# A nanobody against dihydroxyacetone kinase

The surface this nanobody covers is a stretch of helix and its neighbouring loops on the dihydroxyacetone kinase of Pararhizobium antarcticum. Nonpolar side chains run along the patch, with charged ones beside them. Every structure here is computed, and every judgement about binding is drawn from those structures without any measurement.

The target sequence is: MPVLVRIGPVIAACCADIARHADRLNRLDGAIGDGDHGTNMQRGCEALLAESQRLEALPLAQSLAEAGRILVMTIGGAAGPLYGTLLMELGRAMSETSGTDDFPTAFAHAVNAVARRGKSGTGDKTLLDVLFPLSDLLAADNKFETTPAKVAALAEMTVAMRARRGRASFLGERSIGHMDPGAASCALLVAAVCREINGGRRA

The starting nanobody is: EVQLVESGGGLVQPGGSLRLSCAASGGTSSRDNTGWFRQAPGKEREFVAAILASVDVTAYADSVKGRFTISADNSKNTAYLQMNSLKPEDTAVYYCAKTRPSGQIDWGQGTLVTVSS

Modelled complex:
């Protein structure tokens, strides 16, 4: 576990990647949705950036929970509540004291909360197609250096899936052949976090 | 052109086991992702399991997690789905698919699995 990870640089890296890929995320969303996923994610990123100094002054668990609340208020659409729930529940689980609380366990709790909020699981063509396998990888103590490639591959696997949730579900079979925009943004965010953790270690 | 041939389907009693194979030929790479999907009568095709061989990652649908195991033998260009503790709701035509980084998907013709009590 990286000891020196600061949430401010992580927020900045995540938001830079979302901004760099926002047009692509909108195009993915346009194929099976309403074409604004990248724009929505940028809006949440800008709100987090504006609060970055305040968030960094908080203990990590509290900063994650507060970041999640900011995302609920600012991303709009289905993505806001899902990413917000992920961060709020992760922060909540990490702040609790117990002999079994560690990051992989806290992350698994947060992913299950997202699944309950979105009423979805692996195979439904959502960001959970990245989050559930990622949770299993973390529980198995997989190296975070290879995690960016793994989550990118998980997002690509959603191409073969039929959408069973959200606006894309109205397309039925026609949703097959297009990567899920939520899985794509999730993979970008995870990769950015992993790179910051690796960069902190190498520095 | 990629050809995928599934085999190993059949009739089995509840609680039984089957092992499906997906043999690939033509233009395939050990870096391609392989997935298993199924379609029960009157139902939509659904995801079952995937193996992302280039990064050594597996993923499972909730309904099969703990009962099914996906694996691959790259020397034979074959992926396997070991299905244990089979239930009547597992009855379906099972399809394998290979997904390329380009987004192209190659599908097999399917193999029927019937679990009857």
């Amino acid at each position: 576990m990286p000891v020196l990870v600061r949430i401010g640089p992580v927020i900045a890296a995540c938001c830079a990647d979302i901004a760099r890929h926002a047009d692509r995320l909108n195009r993915l969303d346009g194929a099976i949705g309403d074409g604004d996923h990248g724009t929505n994610m940028q809006r949440g990123c800008e709100a987090l950036l504006a609060e970055s100094q305040r968030l960094e002054a908080l203990p990590l668990a509290q900063s994650l929970a507060e970041a999640g609340r900011i995302l609920v208020m600012t991303i709009g659409g289905a993505a806001g509540p899902l990413y917000g729930t992920l961060l709020m529940e992760l922060g909540r689980a990490m702040s609790e004291t117990s002999g079994t609380d560690d990051f992989p366990t806290a992350f698994a709790h947060a992913v299950n909360a997202v699944a309950r909020r979105g009423k979805s699981g692996t195979g439904d063509k959502t960001l959970l197609d990245v989050l559930f396998p990622l949770s299993d990888l973390l529980a198995a103590d997989n190296k975070f250096e290879t995690t960016p490639a793994k989550v990118a591959a998980l997002a690509e696997m959603t191409v073969a899936m039929r959408a069973r949730r959200g606006r894309a579900s109205f397309l039925g079979e026609r949703s097959i052949g297009h990567m899920d925009p939520g899985a794509a943004s999730c993979a970008l965010l995870v990769a950015a976090v992993c790179r910051e953790i690796n960069g902190g270690r190498r520095a | 052109e990629v050809q995928l041939v599934e085999s190993g389907g059949g009739l089995v009693q509840p609680g039984g086991s089957l092992r499906l194979s997906c043999a690939a030929s033509g233009g395939t790479s050990s870096r391609d992702n392989t997935g298993w999907f199924r379609q029960a009568p009157g139902k939509e095709r659904e995801f079952v399991a995937a193996i992302l061989a280039s990064v050594d990652v597996t993923a499972y649908a909730d309904s099969v997690k703990g009962r099914f195991t996906i694996s691959a033998d790259n020397s034979k260009n074959t992926a396997y789905l070991q299905m244990n503790s089979l239930k009547p709701e597992d009855t379906a035509v099972y399809y394998c698919a290979k997904t390329r980084p380009s987004g192209q998907i190659d599908w097999g013709q399917g193999t029927l699995v019937t679990v009857s009590s």

Residues are numbered sequentially along each chain, with no antibody numbering scheme. At the start, the binder's CDR2 loop lies along the target helix, with V55, V57, L52 and A50 covering side chains from target A149 to M157. Binder I105, in CDR3, rests on target V159 and A160. The framework takes part too: its F37 and F47 both meet target M161, and its E44, R45 and K65 form salt bridges with target R162, E173 and D136, respectively.

Each candidate is made from the working design, meaning the best one so far, and is compared with it.

## The helix face around target M157

The first candidate carries A50L, at a CDR2 position where the alanine lies against target M157. Predicted affinity stays about level, and the starting sequence remains the working design. The leucine meets the same methionine, and binder T99 now touches it as well. There seems to be room for a larger side chain here, but little reward for supplying one.

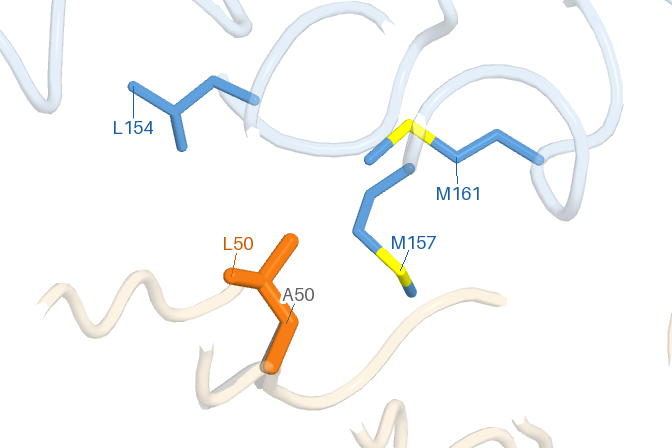
The A50L replacement beside target L154, M157 and M161, with the old side chain gray, the new one orange and target residues blue, as in all the close-ups. Only one of the repeated predictions is pictured each time, with dashes for its possible hydrogen bonds; the text counts only contacts that most of the models share.

P101F replaces a CDR3 proline that only grazes target E156. This candidate underperforms in silico and is set aside. The phenylalanine makes no more of E156 than the proline did, while target M157 loses binder F37 and gains binder F47 and A59. Proline restricts a loop's backbone, so the replacement may give up that restraint without finding a surface for the aromatic ring.

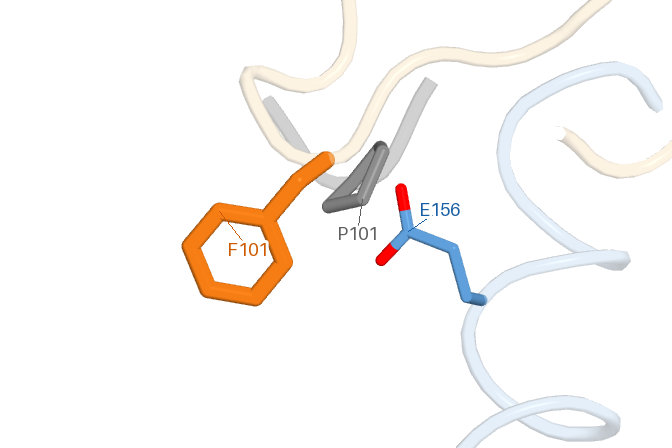
P101F, shown with target E156.

Next comes N33S+I105V. Binder N33, in CDR1, brushes target A153, E156 and M157, and binder I105 sits on target V159 and A160. Predicted affinity rises sharply, and the pair enters the working design.

Both new side chains are smaller and touch less: S33 skims E156 and M157, and V105 keeps only A160. Elsewhere, binder V55 and D56 gain backbone hydrogen bonds to target K150, while binder L52 leaves target L154 and M157, and binder F37 leaves M157. Trimming the side chains may let the nanobody settle differently along the helix, although neither replacement can be credited separately.

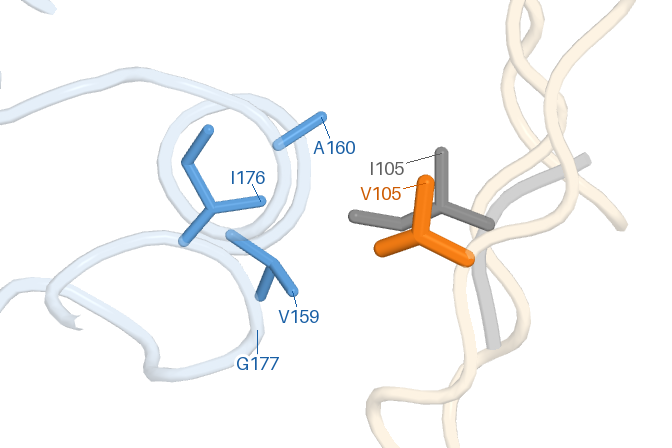
I105V, shown with target V159, A160, I176 and G177.

## CDR3 and target V159

In T99H+G103V, the binder's threonine starts out against target V159, and its glycine lightly touches target V159 and G177. The candidate is far inferior by the score, so both replacements are dropped. H99 contacts V159 and E156 and forms a hydrogen bond with the glutamate, but V103 finds no lasting partner. The backbone bonds from binder V55 and D56 to target K150 also disappear. A new local bond can evidently come with a poorer fit in another loop.

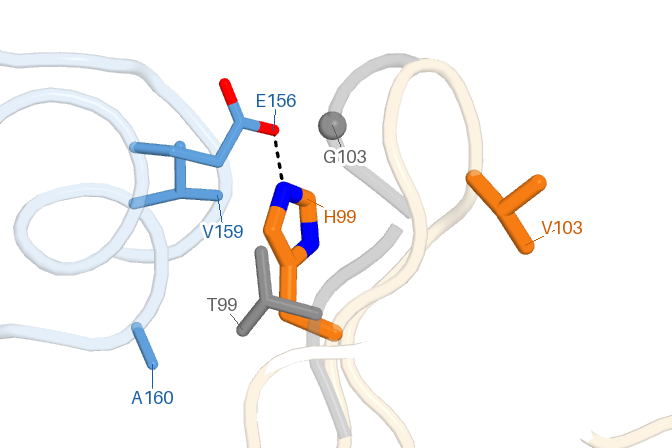
T99H+G103V, shown with target E156, V159 and A160.

T99N+G103Q puts polar amides at the same two binder positions beside target V159. By the model, this candidate is much less likely to bind, and it is discarded. It has no reliable placement on the target, so its contacts cannot be read. Amides are plausibly poor partners for a valine. Both candidates also remove T99 and G103 together, which leaves open which loss matters.

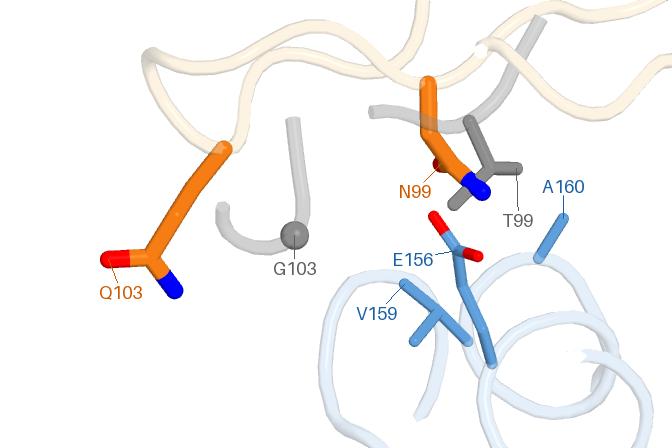
T99N+G103Q laid onto the earlier design's pose, with target E156, V159 and A160.

## CDR1 and CDR2 along the helix

S33H+D56T changes the binder serine that skims target E156 and M157, along with the aspartate that has a backbone bond to target K150. Predicted affinity falls steeply, and the working design stands. The model cannot settle on a pose. Histidine might crowd the helix, or threonine, which branches close to the backbone, might distort CDR2.

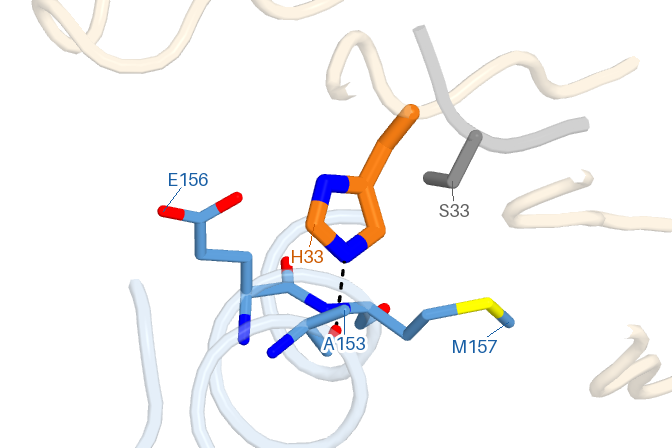
S33H, shown with target A153, E156 and M157.

D56W alters only the binder aspartate bonded to target K150. The candidate is predicted to bind worse and is not kept. Tryptophan makes just a glancing contact with the lysine, and the backbone bonds at both 56 and neighbouring V55 are gone. A side chain can matter even when the bond involves backbone: aspartate may favor the required loop shape, and its negative charge suits the vicinity of a lysine.

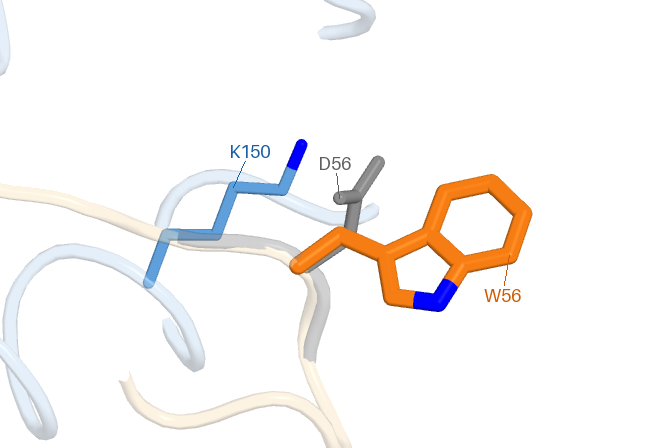
D56W, shown with target K150.

With L52R, the change is to a CDR2 leucine that now rests only on target A153. This candidate outperforms the working design in silico and takes its place. Arginine keeps the A153 contact and adds a salt bridge to target E156, while binder V55 gains contact with target K150. The likely advantage is that arginine's hydrocarbon stem can cover the alanine while its charged tip reaches the glutamate.

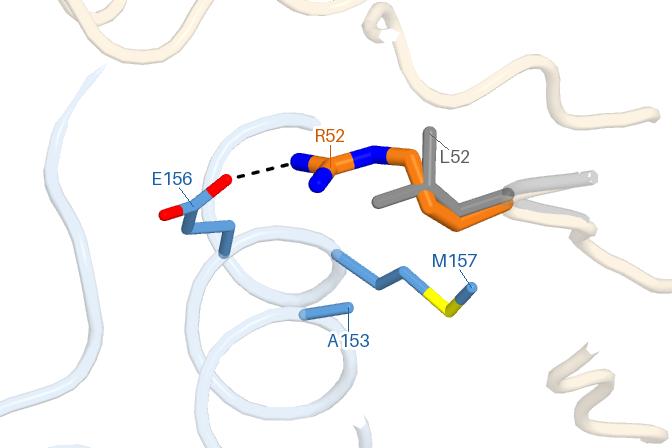
L52R, shown with target A153, E156 and M157.

## Target M157 and M179

A50N+G103Y combines a change to the binder alanine on target M157 with one to the glycine at the fringe of target V159 and G177. The result is superior by the score, and both replacements are carried forward.

N50 stays against M157, which binder S33 and R52 now also press on. Y103 lies on target V159 and reaches M179, giving a broad ring to a nonpolar patch that glycine could not cover. That is an appealing explanation, but this pair alone cannot establish it. It does show that glycine is not required at 103, so the earlier losses may reflect the particular side chains tried there or the changes to T99.

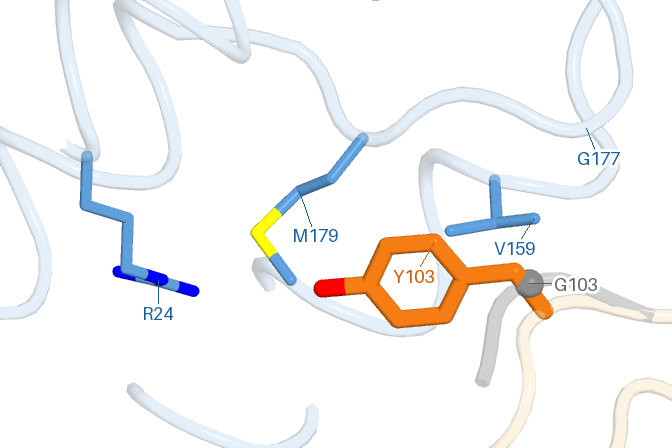
G103Y, shown with target R24, V159, G177 and M179.

## CDR2 from target P133 to E156

V57A+A59R acts on two nonpolar contacts, binder V57 with target K150 and L154, and binder A59 with target P133. The candidate underperforms badly in silico and is left behind. No dependable pose emerges. Shortening the valine could leave a gap over L154, and a long, charged arginine may not fit where alanine meets the proline. Either could be responsible.

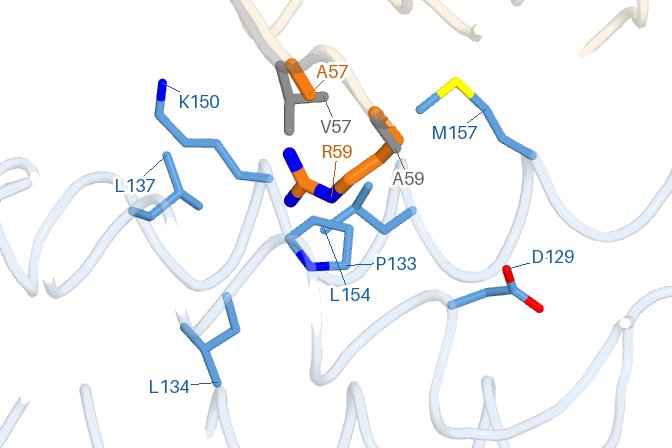
V57A+A59R laid onto the earlier design's pose, with target D129, P133, L134, L137, K150, L154 and M157.

R52P+D56H replaces the binder arginine that covers target A153 and M157 and pairs with E156, plus the aspartate bonded to target K150. A large fall in predicted affinity keeps it out of the working design. Proline retains the two nonpolar contacts but cannot form the salt bridge, and histidine scarcely reaches K150. Both backbone bonds to that lysine vanish, as do binder S33's contact with M157 and a backbone bond between binder R45 and target R164. Such widespread losses suggest an altered loop shape or seating, to which either replacement could contribute.

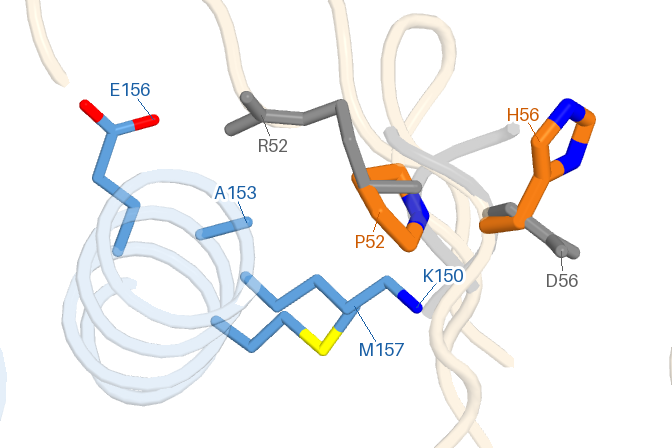
R52P+D56H, shown with target K150, A153, E156 and M157.

N50A+R52L restores two starting residues, removing the binder asparagine on target M157 and the arginine that spans target A153, E156 and M157. The candidate is predicted to bind about equally well, so the working design keeps N50 and R52. A50 still meets M157, L52 touches only A153, and the salt bridge and binder V55's backbone bond to target K150 are lost.

This qualifies the earlier results. With Y103 present, the design does about as well without N50 and R52, which points to tyrosine as the main source of the gain from A50N+G103Y. The arginine's benefit appears to depend on its surroundings, and losing its salt bridge probably does not explain the R52P+D56H result alone.

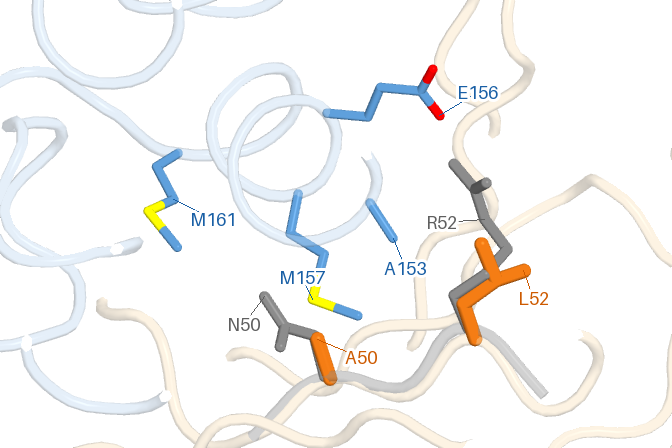
N50A+R52L, shown with target A153, E156, M157 and M161.

V55T swaps a methyl group for a hydroxyl on the binder valine that rests on target A149 and has a backbone bond to K150. The model finds this candidate far less likely to bind, and the valine stays. There is no trustworthy pose to inspect. Since threonine and valine have nearly the same shape, polarity is the probable cause: a hydroxyl against alanine would give up water without gaining a bonding partner.

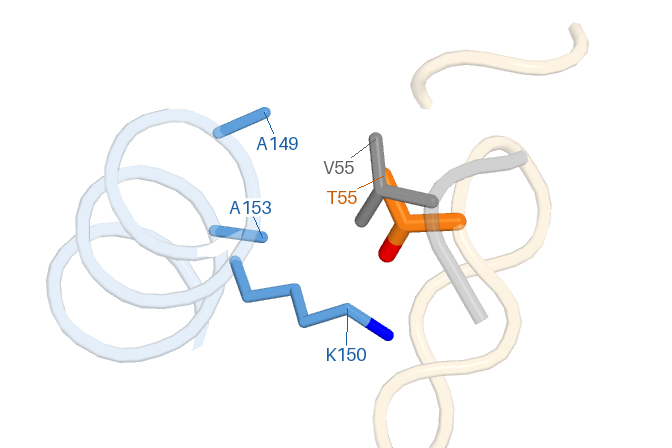
V55T laid onto the earlier design's pose, with target A149, K150 and A153.

T58Y enlarges a binder residue that has only faint contact with target P133 and L154. By the score the two designs are comparable, and T58 is retained. Tyrosine just brushes P133, so its added bulk probably lies mostly outside the interface.

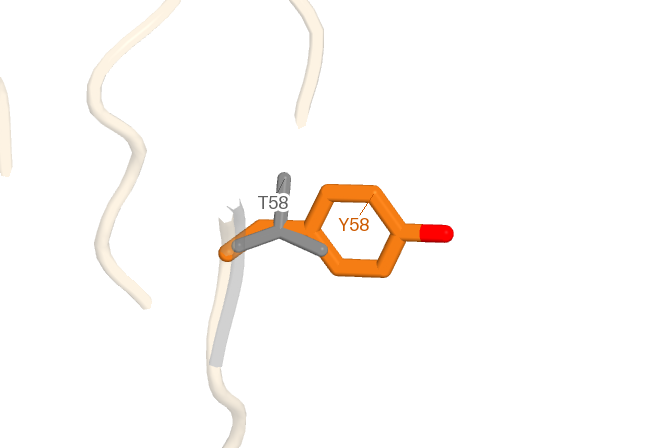
T58Y, with no target residue close enough to be drawn.

D56T+V57T changes the binder aspartate bonded to target K150 and the valine lying on target K150 and L154. It is predicted to bind much worse and is not adopted. The model gives no convincing placement. T57 would bring a hydroxyl to a nonpolar contact, but D56T also appeared in S33H+D56T, which had a similar outcome, so the loss cannot be pinned on position 57.

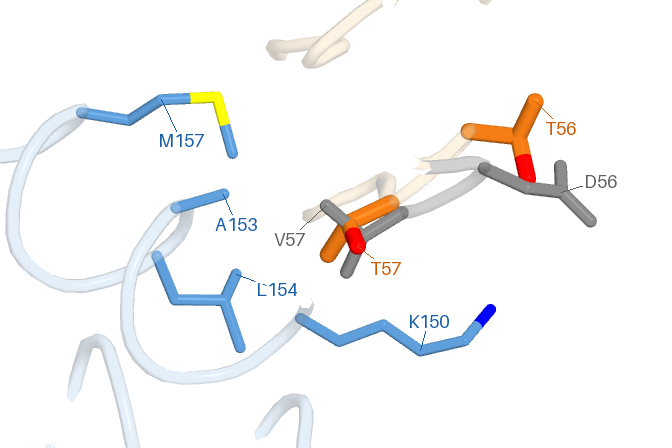
D56T+V57T laid onto the earlier design's pose, with target K150, A153, L154 and M157.

## The whole interface

The best design overall carries N33S+A50N+L52R+G103Y+I105V. It is predicted to bind far better than the starting nanobody, and its interface is modelled with confidence.

Its sequence is: EVQLVESGGGLVQPGGSLRLSCAASGGTSSRDSTGWFRQAPGKEREFVANIRASVDVTAYADSVKGRFTISADNSKNTAYLQMNSLKPEDTAVYYCAKTRPSYQVDWGQGTLVTVSS

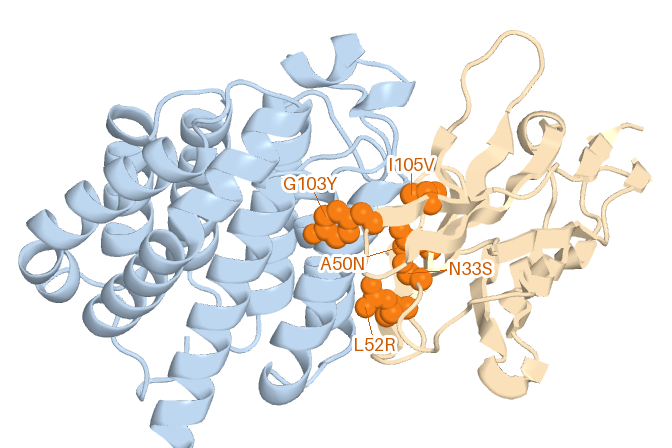
The whole final complex, with the target pale blue, the binder pale orange and the side chains that differ from the start as orange spheres.

The predictions favor a CDR2 that fits closely along the target helix. That means nonpolar V55 on target A149, D56 at target K150 and, on evidence from paired changes only, V57 on target L154 and a small A59 on target P133. Arginine at binder position 52 can cover target A153 and pair with E156, though leucine serves about as well in the design with A50 and Y103. Position 50, on target M157, accepts alanine, leucine or asparagine in the settings tried, and position 58 tolerates tyrosine without benefit.

In the other loops, the predictions favor the small S33 and V105 as a pair, T99 on target V159, and an aromatic Y103 across target V159 and M179. The framework completes the site, with F37 on target A160, F47 on target T122, G123 and M161, R45 bonded to target R164, and salt bridges from E44 to target R162 and K65 to target D136. Those framework residues were never varied, so their importance is untested.

The predictions argue against a hydroxyl at binder position 55 and a phenylalanine in place of P101. They also discourage replacing D56, T99 or V57: every candidate that did so fared worse, although only D56 was changed on its own.